# Shaping an antibody interface against Immunity protein 51

The target is Immunity protein 51 from Isosphaeraceae, possibly a single domain of it. The site spans several strands and neighboring loops, where aromatic and small polar side chains lie among many acidic ones.

Target sequence: MGGEAYFVAPDACPRRSVSDHVQQLTATGYPCREEADEWGHWVVFDGLESTLNFTVEEGVAVFATFEMAVMNDPPELFDAVERAFAEAGWETGPVEEG

Starting antibody Fv: VH: QVQLQESGPGLVAPSQSLSITCTVSGFLLIGFAVNWVRQPPGKGLEWLGMILYDGDTSYNSALKSRLSISKDNSKSQVFLKMNSLHTDDTARYYCARMTRGTFTYWGQGTTLTVSS VL: DIVLTQSPASLSASVGETVTITCRASGNIDNKLAWYQQKQGKSPQLLVYYAYNLADGVPSRFSGSGSGTQYSLKINSLQPDDFGSYYCQHFSSSPFTFGGGTKLEIK

The two are predicted to dock like this:
Amino acid sequence: MGGEAYFVAPDACPRRSVSDHVQQLTATGYPCREEADEWGHWVVFDGLESTLNFTVEEGVAVFATFEMAVMNDPPELFDAVERAFAEAGWETGPVEEG
Amino acid sequence: QVQLQESGPGLVAPSQSLSITCTVSGFLLIGFAVNWVRQPPGKGLEWLGMILYDGDTSYNSALKSRLSISKDNSKSQVFLKMNSLHTDDTARYYCARMTRGTFTYWGQGTTLTVSS
Amino acid sequence: DIVLTQSPASLSASVGETVTITCRASGNIDNKLAWYQQKQGKSPQLLVYYAYNLADGVPSRFSGSGSGTQYSLKINSLQPDDFGSYYCQHFSSSPFTFGGGTKLEIK
């Protein structure tokens, strides 16, 4: 069981920025903030060790990698993150080819 | 479990080219950047370059004219190519997975010797 | 390119002692600094990220400090397992240069 999970925005998904996702994630009860660098669009959770990294294409978040700190962070964080992406219309990725 | 493993030719003559492959498992290359680092015998670590999850690359300024990094996401492989080898390129070459700018998982490294 | 000057280059110390290794950056790196430990014959391992944060599994006797251009790694109450080489690295901008290293040897 790895500590990583992947989320992908389907083609029909509304265009959302990393900032839009941060607002939604914060509403789940886990405040977080963006740390954008030249090598990634990171989101960190206040007081926790788990992280998200977003792939951004022309300002739109299209893929996310969640690294769960399974030893140090509450397991409920993963459920909250998974739910937030599902509410945004994202799928657990990579998506199987039909 | 996350693993990275480097494989390369071991011994190469000067002026030839190097190709080293980093094979990864336990994670997807579309989700993580991978970095290359080398260490000459008895010396320190030298950053060579990286390939981001979207395929963009960045290189060590002194070496960038001789370096090329590429990947094949479906094969879980990252490639380092270096041209015009010198004996000074003799080193142990590592690949490493990056999280927030830091290298959290490293391969065991592979030794390249450049000698006539 | 940002140059990291690490000191001392080598250090001898006894088990139980406290040591401090320093890393000076040629420009402000805004706490985007990592410390790595490398034991003889092994790959490097992350100790500290973002100047202060211990990587998973790292004992609390390690601590990072500093800001701007001046950073330090402190090892309290040295254990036999702590001897080896230590490297700082910045990730404020490409290239992600390393410091020259500090070899920590048993006295």
């Amino acid at each position: 069981m790895g500590g990583e999970a992947y989320f992908v925005a389907p083609d029909a998904c509304p265009r959302r920025s990393v900032s839009d996702h941060v607002q939604q994630l914060t509403a789940t009860g886990y405040p977080c903030r963006e740390e954008a660098d030249e090598w990634g669009h990171w989101v960190v959770f206040d007081g926790l060790e788990s992280t998200l990294n977003f792939t951004v294409e022309e300002g739109v978040a299209v893929f996310a990698t969640f690294e769960m700190a399974v030893m140090n962070d509450p397991p409920e964080l993963f459920d909250a993150v998974e739910r937030a992406f599902a509410e945004a219309g994202w799928e657990t990725g990579p998506v199987e080819e039909g | 479990q996350v693993q990275l493993q480097e494989s390369g030719p071991g011994l190469v003559a000067p002026s030839q080219s190097l190709s080293i492959t980093c094979t990864v498992s336990g994670f997807l290359l579309i989700g993580f950047a991978v970095n290359w680092v080398r260490q000459p015998p008895g010396k320190g670590l030298e950053w060579l370059g990286m390939i981001l999850y979207d395929g963009d690359t960045s290189y060590n300024s002194a070496l960038k004219s001789r370096l090329s990094i590429s990947k094949d996401n479906s094969k879980s492989q990252v490639f380092l190519k270096m041209n015009s080898l010198h004996t000074d390129d003799t080193a142990r070459y590592y690949c490493a997975r990056m999280t927030r700018g830091t290298f959290t998982y490293w391969g065991q490294g592979t030794t390249l010797t450049v000698s006539s | 390119d940002i140059v990291l000057t690490q000191s001392p280059a080598s250090l001898s110390a006894s088990v139980g002692e406290t040591v401090t290794i320093t890393c000076r950056a040629s420009g402000n790196i805004d706490n985007k600094l990592a410390w790595y430990q490398q034991k003889q014959g092994k790959s490097p391992q992350l100790l500290v990220y973002y100047a202060y944060n211990l990587a998973d599994g790292v004992p609390s006797r390690f601590s990072g400090s500093g800001s701007g251009t001046q950073y330090s790694l402190k090892i309290n109450s040295l254990q036999p397992d702590d001897f080896g080489s230590y490297y700082c690295q910045h990730f404020s901008s490409s290239p992600f240069t390393f410091g020259g290293g500090t070899k920590l040897e048993i006295k």

The structures here are models, so every effect on binding is a prediction rather than a measurement. Binder residues are marked HC (heavy chain) or LC (light chain), and unmarked residues belong to the target. Numbering runs sequentially along each chain, without an antibody scheme.

## The heavy-chain loops and the aromatic contacts

The first mutant is HC G31A + HC L52A. In CDR-H1, the backbone of HC Gly31 hydrogen-bonds to Thr65, while in CDR-H2, HC Leu52 rests against Trp39. The mutant is predicted to bind more weakly than the start. It cannot be placed reliably on the target, so the cause remains unclear.

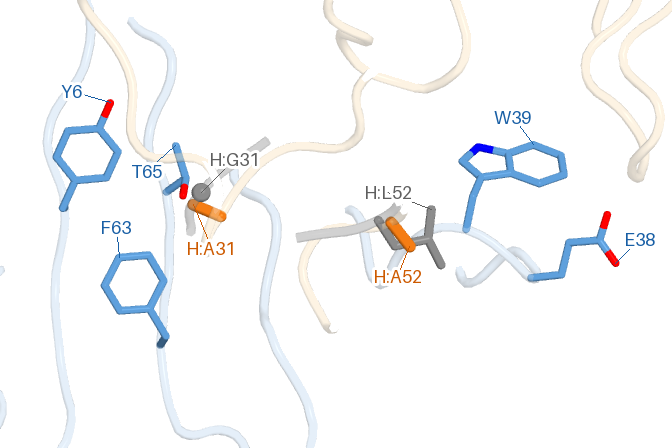
HC G31A + HC L52A laid onto the earlier pose near Trp39 and Thr65, with old side chains gray, new ones orange and target residues blue. Here and below, any dashes link polar atoms that lie close in one sampled model; only those that persist from model to model count as bonds in the text.

HC V34I + HC T99R alters a CDR-H1 valine with no steady target contact and a CDR-H3 threonine that touches and hydrogen-bonds to Glu67. The pair outperforms the start in silico and becomes the current lead. HC Arg99 forms a salt bridge with Glu67, lies against Trp42, and hydrogen-bonds to Thr51 and the Glu49 backbone. HC Ile34 still makes no steady contact, so the arginine is the likelier contributor, though this mutant cannot separate them.

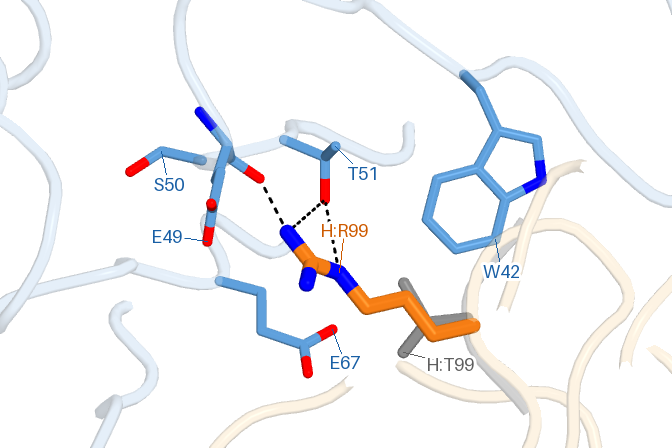
HC T99R with Trp42, Glu49, Thr51 and Glu67.

HC F32L replaces a CDR-H1 ring nestled among Glu4, Tyr6, Thr65 and Glu67. Predicted binding is reduced. The leucine touches Trp42 and target Asn53 instead, and HC Gly31 loses its bond to Thr65. The broad, flat ring probably helps seat this loop.

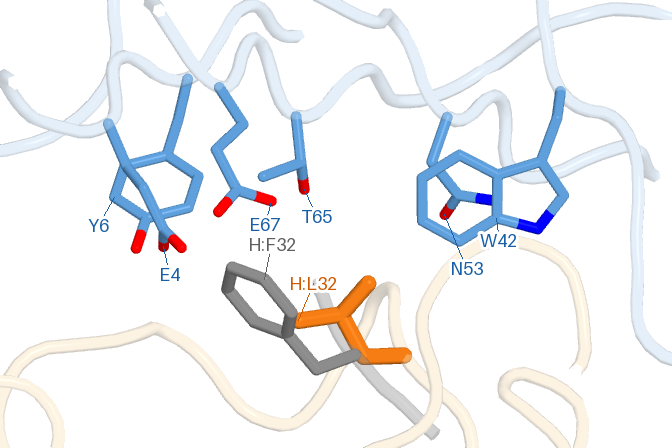
HC F32L with target Glu4, Tyr6, Trp42, Asn53, Thr65 and Glu67.

HC F27M + LC F91L removes two rings, one grazing Tyr6 from CDR-H1 and one pressing on Trp39 from CDR-L3. The mutant comes out far behind in the prediction. No dependable pose emerges. Lost aromatic packing is a plausible cause, but either change could be responsible.

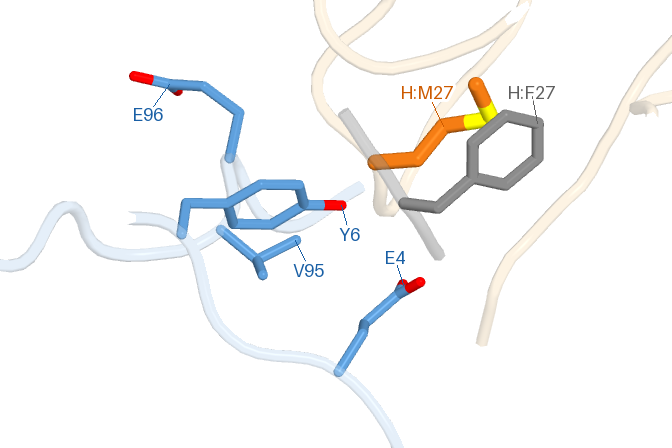
HC F27M near Glu4, Tyr6, Val95 and Glu96.

## Along the acidic loop

LC S94A changes a CDR-L3 serine whose backbone hydrogen-bonds to Glu38. Predicted binding is essentially unchanged, and the serine stays. Alanine makes the same backbone bond, which suggests that the hydroxyl is dispensable.

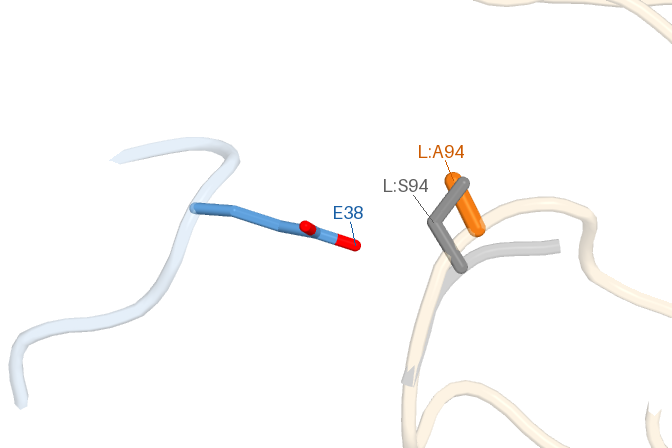
LC S94A beside Glu38.

Next door, LC S93N alters a residue that only brushes Glu38 and Trp39. This mutant is about level with the current lead by the score and is not kept. Asparagine makes equally faint contact, apparently finding no use for its amide.

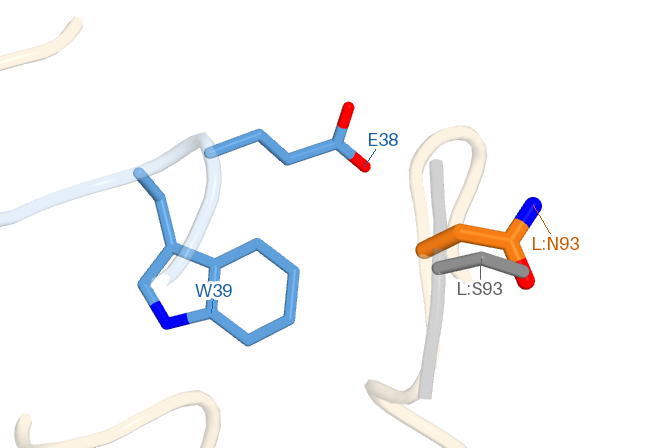
LC S93N beside Glu38 and Trp39.

HC G101R + LC Y50F replaces a CDR-H3 glycine that skims Trp39 and a CDR-L2 tyrosine that hydrogen-bonds to Glu35. The pair underperforms in silico. HC Arg101 forms salt bridges with Glu35 and Asp37 and touches Trp39 and Trp42, but LC Phe50, lacking the hydroxyl, loses steady contact. The pose also shifts, breaking the CDR-H1 backbone bonds to Tyr6 and Thr65. These losses seem to outweigh the new salt bridges.

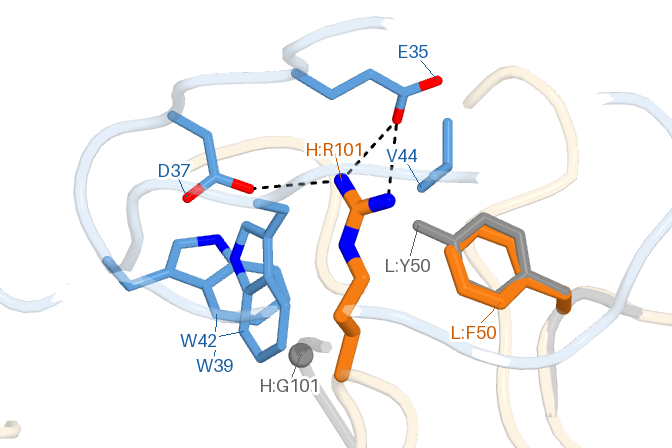
HC G101R + LC Y50F near Glu35, Asp37, Trp39 and Trp42, with the old binder laid onto the new pose.

## CDR-H2 and the surroundings of Trp39

HC Y53D replaces a tyrosine that leans on Trp42 and target Asn53, hydrogen-bonding to the latter. The mutant is predicted to bind much more tightly and becomes the current lead. The aspartate hydrogen-bonds to both target Asn53 and Thr55 and sits against Thr55. A short polar group appears to fit this strand better than a bulky ring.

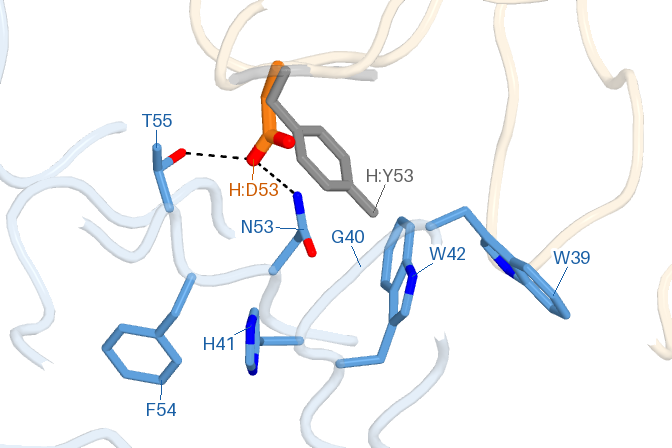
HC Y53D with target Trp42, Asn53 and Thr55.

HC L52I reshapes the leucine that lies against Trp39. It comes out behind in the prediction. Isoleucine keeps that contact, but packing is lost between HC Phe32 and Glu67 and between HC Arg99 and Trp42, while HC Arg100 gains contact with Thr51. Branching nearer the backbone may nudge the neighboring loops.

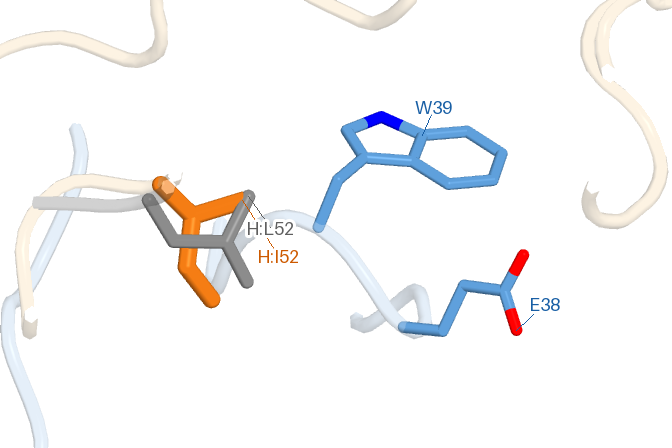
HC L52I beside Glu38 and Trp39.

HC L52H exchanges the same Trp39 partner for a polar ring. Predicted binding is reduced. Histidine still touches Trp39 and even hydrogen-bonds to its backbone, so the contacts do not explain the preference for leucine.

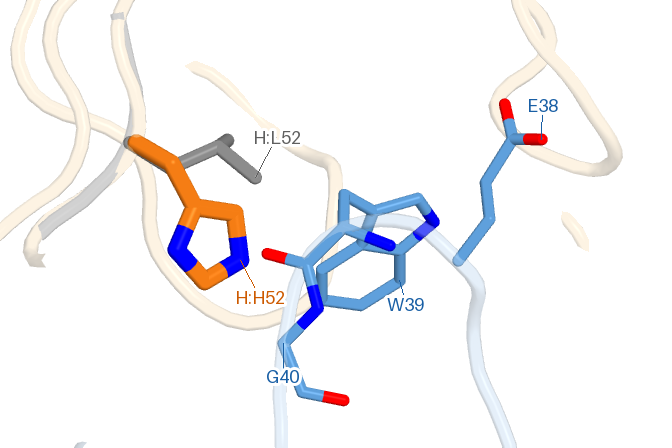
HC L52H near Glu38, Trp39 and Gly40.

LC K32D + LC S94E changes the CDR-L1 lysine that forms a salt bridge with Asp37 and the serine whose backbone bonds to Glu38. The mutant is far inferior by the score. The salt bridge disappears, and LC Glu94, although touching Trp39, brings negative charge close to Glu38. Both changes plausibly work against recognition of this acidic loop, in unknown shares.

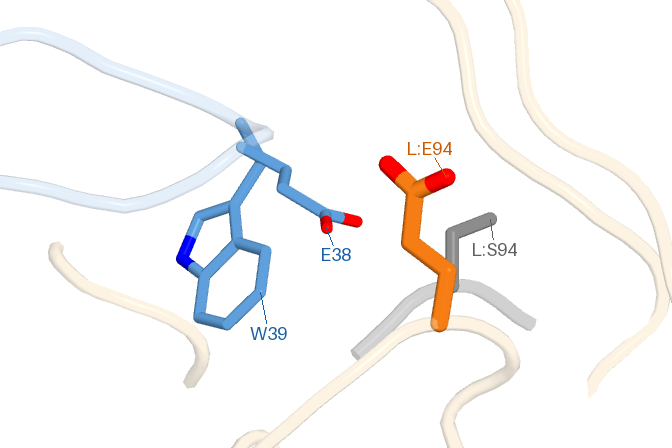
LC S94E beside Glu38 and Trp39.

## The strands and the edges of the site

HC D53K reverses the charge of the aspartate bonded to target Asn53 and Thr55. It is predicted to bind more weakly. Lysine still bonds to Thr55 and reaches the backbone of target Asn53, but LC Phe91 loses its packing against Trp39 and LC Ser94 its bond to Glu38. The longer side chain may disturb the fit across the interface.

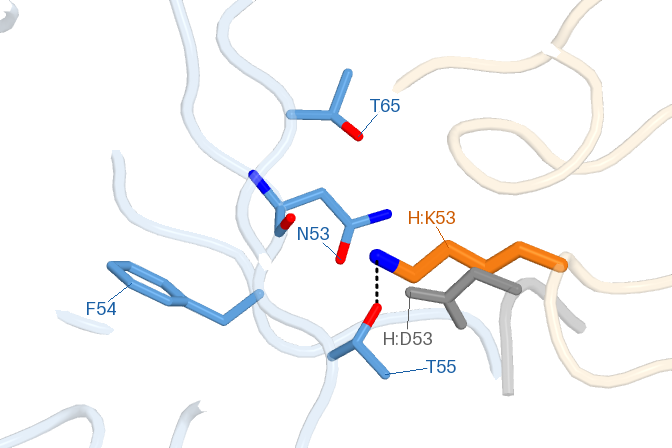
HC D53K with target Asn53, Phe54, Thr55 and Thr65.

HC R99L removes the arginine that engages Trp42, Glu49, Thr51 and Glu67. Predicted binding is greatly reduced. Leucine retains the packing against Trp42 and Glu67 but makes neither the salt bridge nor the hydrogen bonds. This single change indicates that the arginine's charged, hydrogen-bonding tip supplies much of its value.

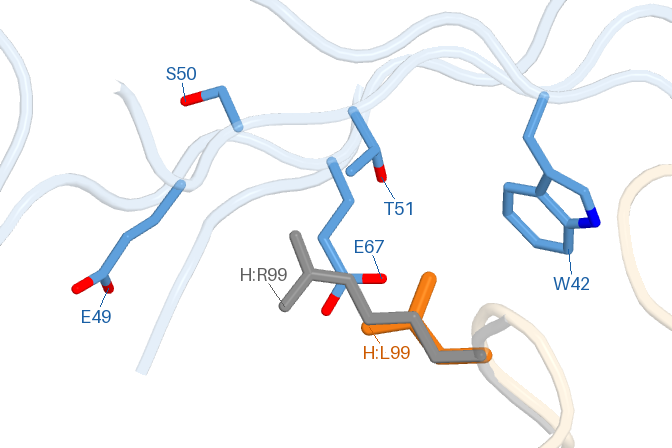
HC R99L with Trp42, Glu49, Thr51 and Glu67.

HC D53N turns the carboxylate facing target Asn53 and Thr55 into a neutral amide of similar size. The mutant comes out ahead in the prediction and becomes the current lead. Its local contacts are the same, although LC Ser94 loses its bond to Glu38. The contacts alone do not explain the gain, but shedding negative charge may help against so acidic a target.

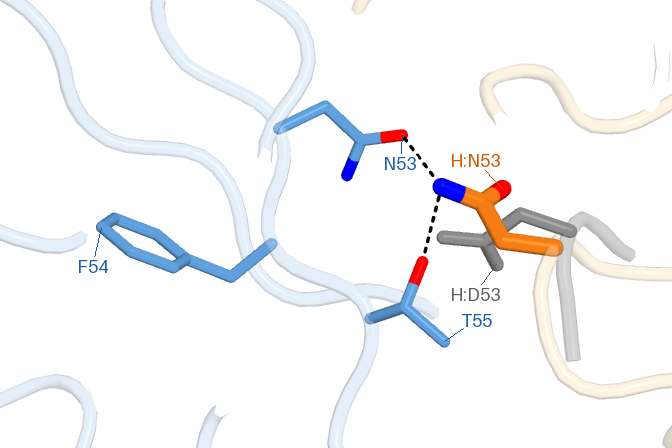
HC D53N with target Asn53, Phe54 and Thr55.

LC N53T alters a CDR-L2 residue with no lasting target contact. Predicted binding is about the same, and the change is not carried forward. Threonine also stays clear of the target, which probably accounts for the indifference.

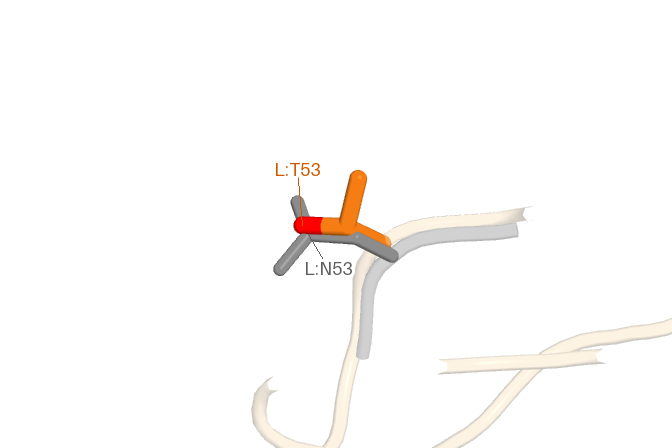
LC N53T, with no target residue close enough to be drawn.

HC L28G + HC F32I changes two CDR-H1 residues. The leucine touches Tyr6, Pro94 and Glu96 and bonds to Tyr6 through its backbone, while the phenylalanine lies among Glu4, Tyr6, Thr65 and Glu67. The mutant underperforms by a wide margin in silico. Neither replacement holds a steady contact, and LC Phe96 comes off Trp39. HC Phe27 now meets Tyr6, apparently too little to replace the lost packing.

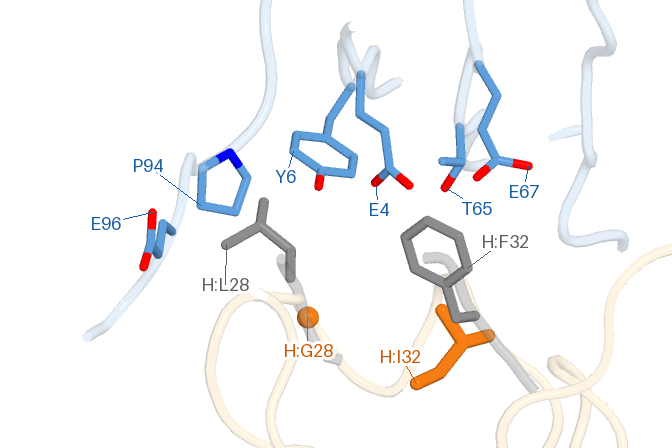
HC L28G + HC F32I with Glu4, Tyr6, Thr65, Glu67, Pro94 and Glu96.

## The interface as a whole

The best design carries HC V34I + HC Y53N + HC T99R. It is predicted to bind much more tightly than the start, and its interface is modeled with confidence.

Final antibody Fv: VH: QVQLQESGPGLVAPSQSLSITCTVSGFLLIGFAINWVRQPPGKGLEWLGMILNDGDTSYNSALKSRLSISKDNSKSQVFLKMNSLHTDDTARYYCARMRRGTFTYWGQGTTLTVSS VL: DIVLTQSPASLSASVGETVTITCRASGNIDNKLAWYQQKQGKSPQLLVYYAYNLADGVPSRFSGSGSGTQYSLKINSLQPDDFGSYYCQHFSSSPFTFGGGTKLEIK

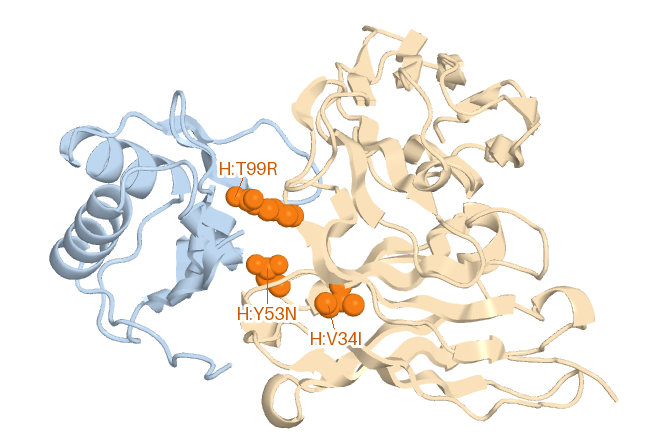
The final complex, with the target pale blue, the binder pale orange and side chains that differ from the start as orange spheres.

The predictions favor well-placed positive charge, most clearly arginine at HC 99, which pairs with Glu67 and bonds to Thr51 and the Glu49 backbone. Further salt bridges, not tested individually, join HC Arg97 to Glu4 and Glu67, HC Arg100 to Glu35, and LC Lys32 to Asp37. At HC 53, a short hydrogen-bonding side chain is preferred, with neutral asparagine the best of those tried.

For packing, the predictions favor phenylalanine at HC 32 and leucine at HC 52. The models also place HC Leu28 against Tyr6 and surround Trp39 with HC Met98, LC Phe91 and LC Phe96. LC positions 53, 93 and 94 tolerate the modest neutral changes tried.

The predictions argue against trimming the CDR-H1 hydrophobic residues, facing the acidic loop with more acids, putting a long side chain at HC 53, or adding salt bridges at the cost of the existing pose.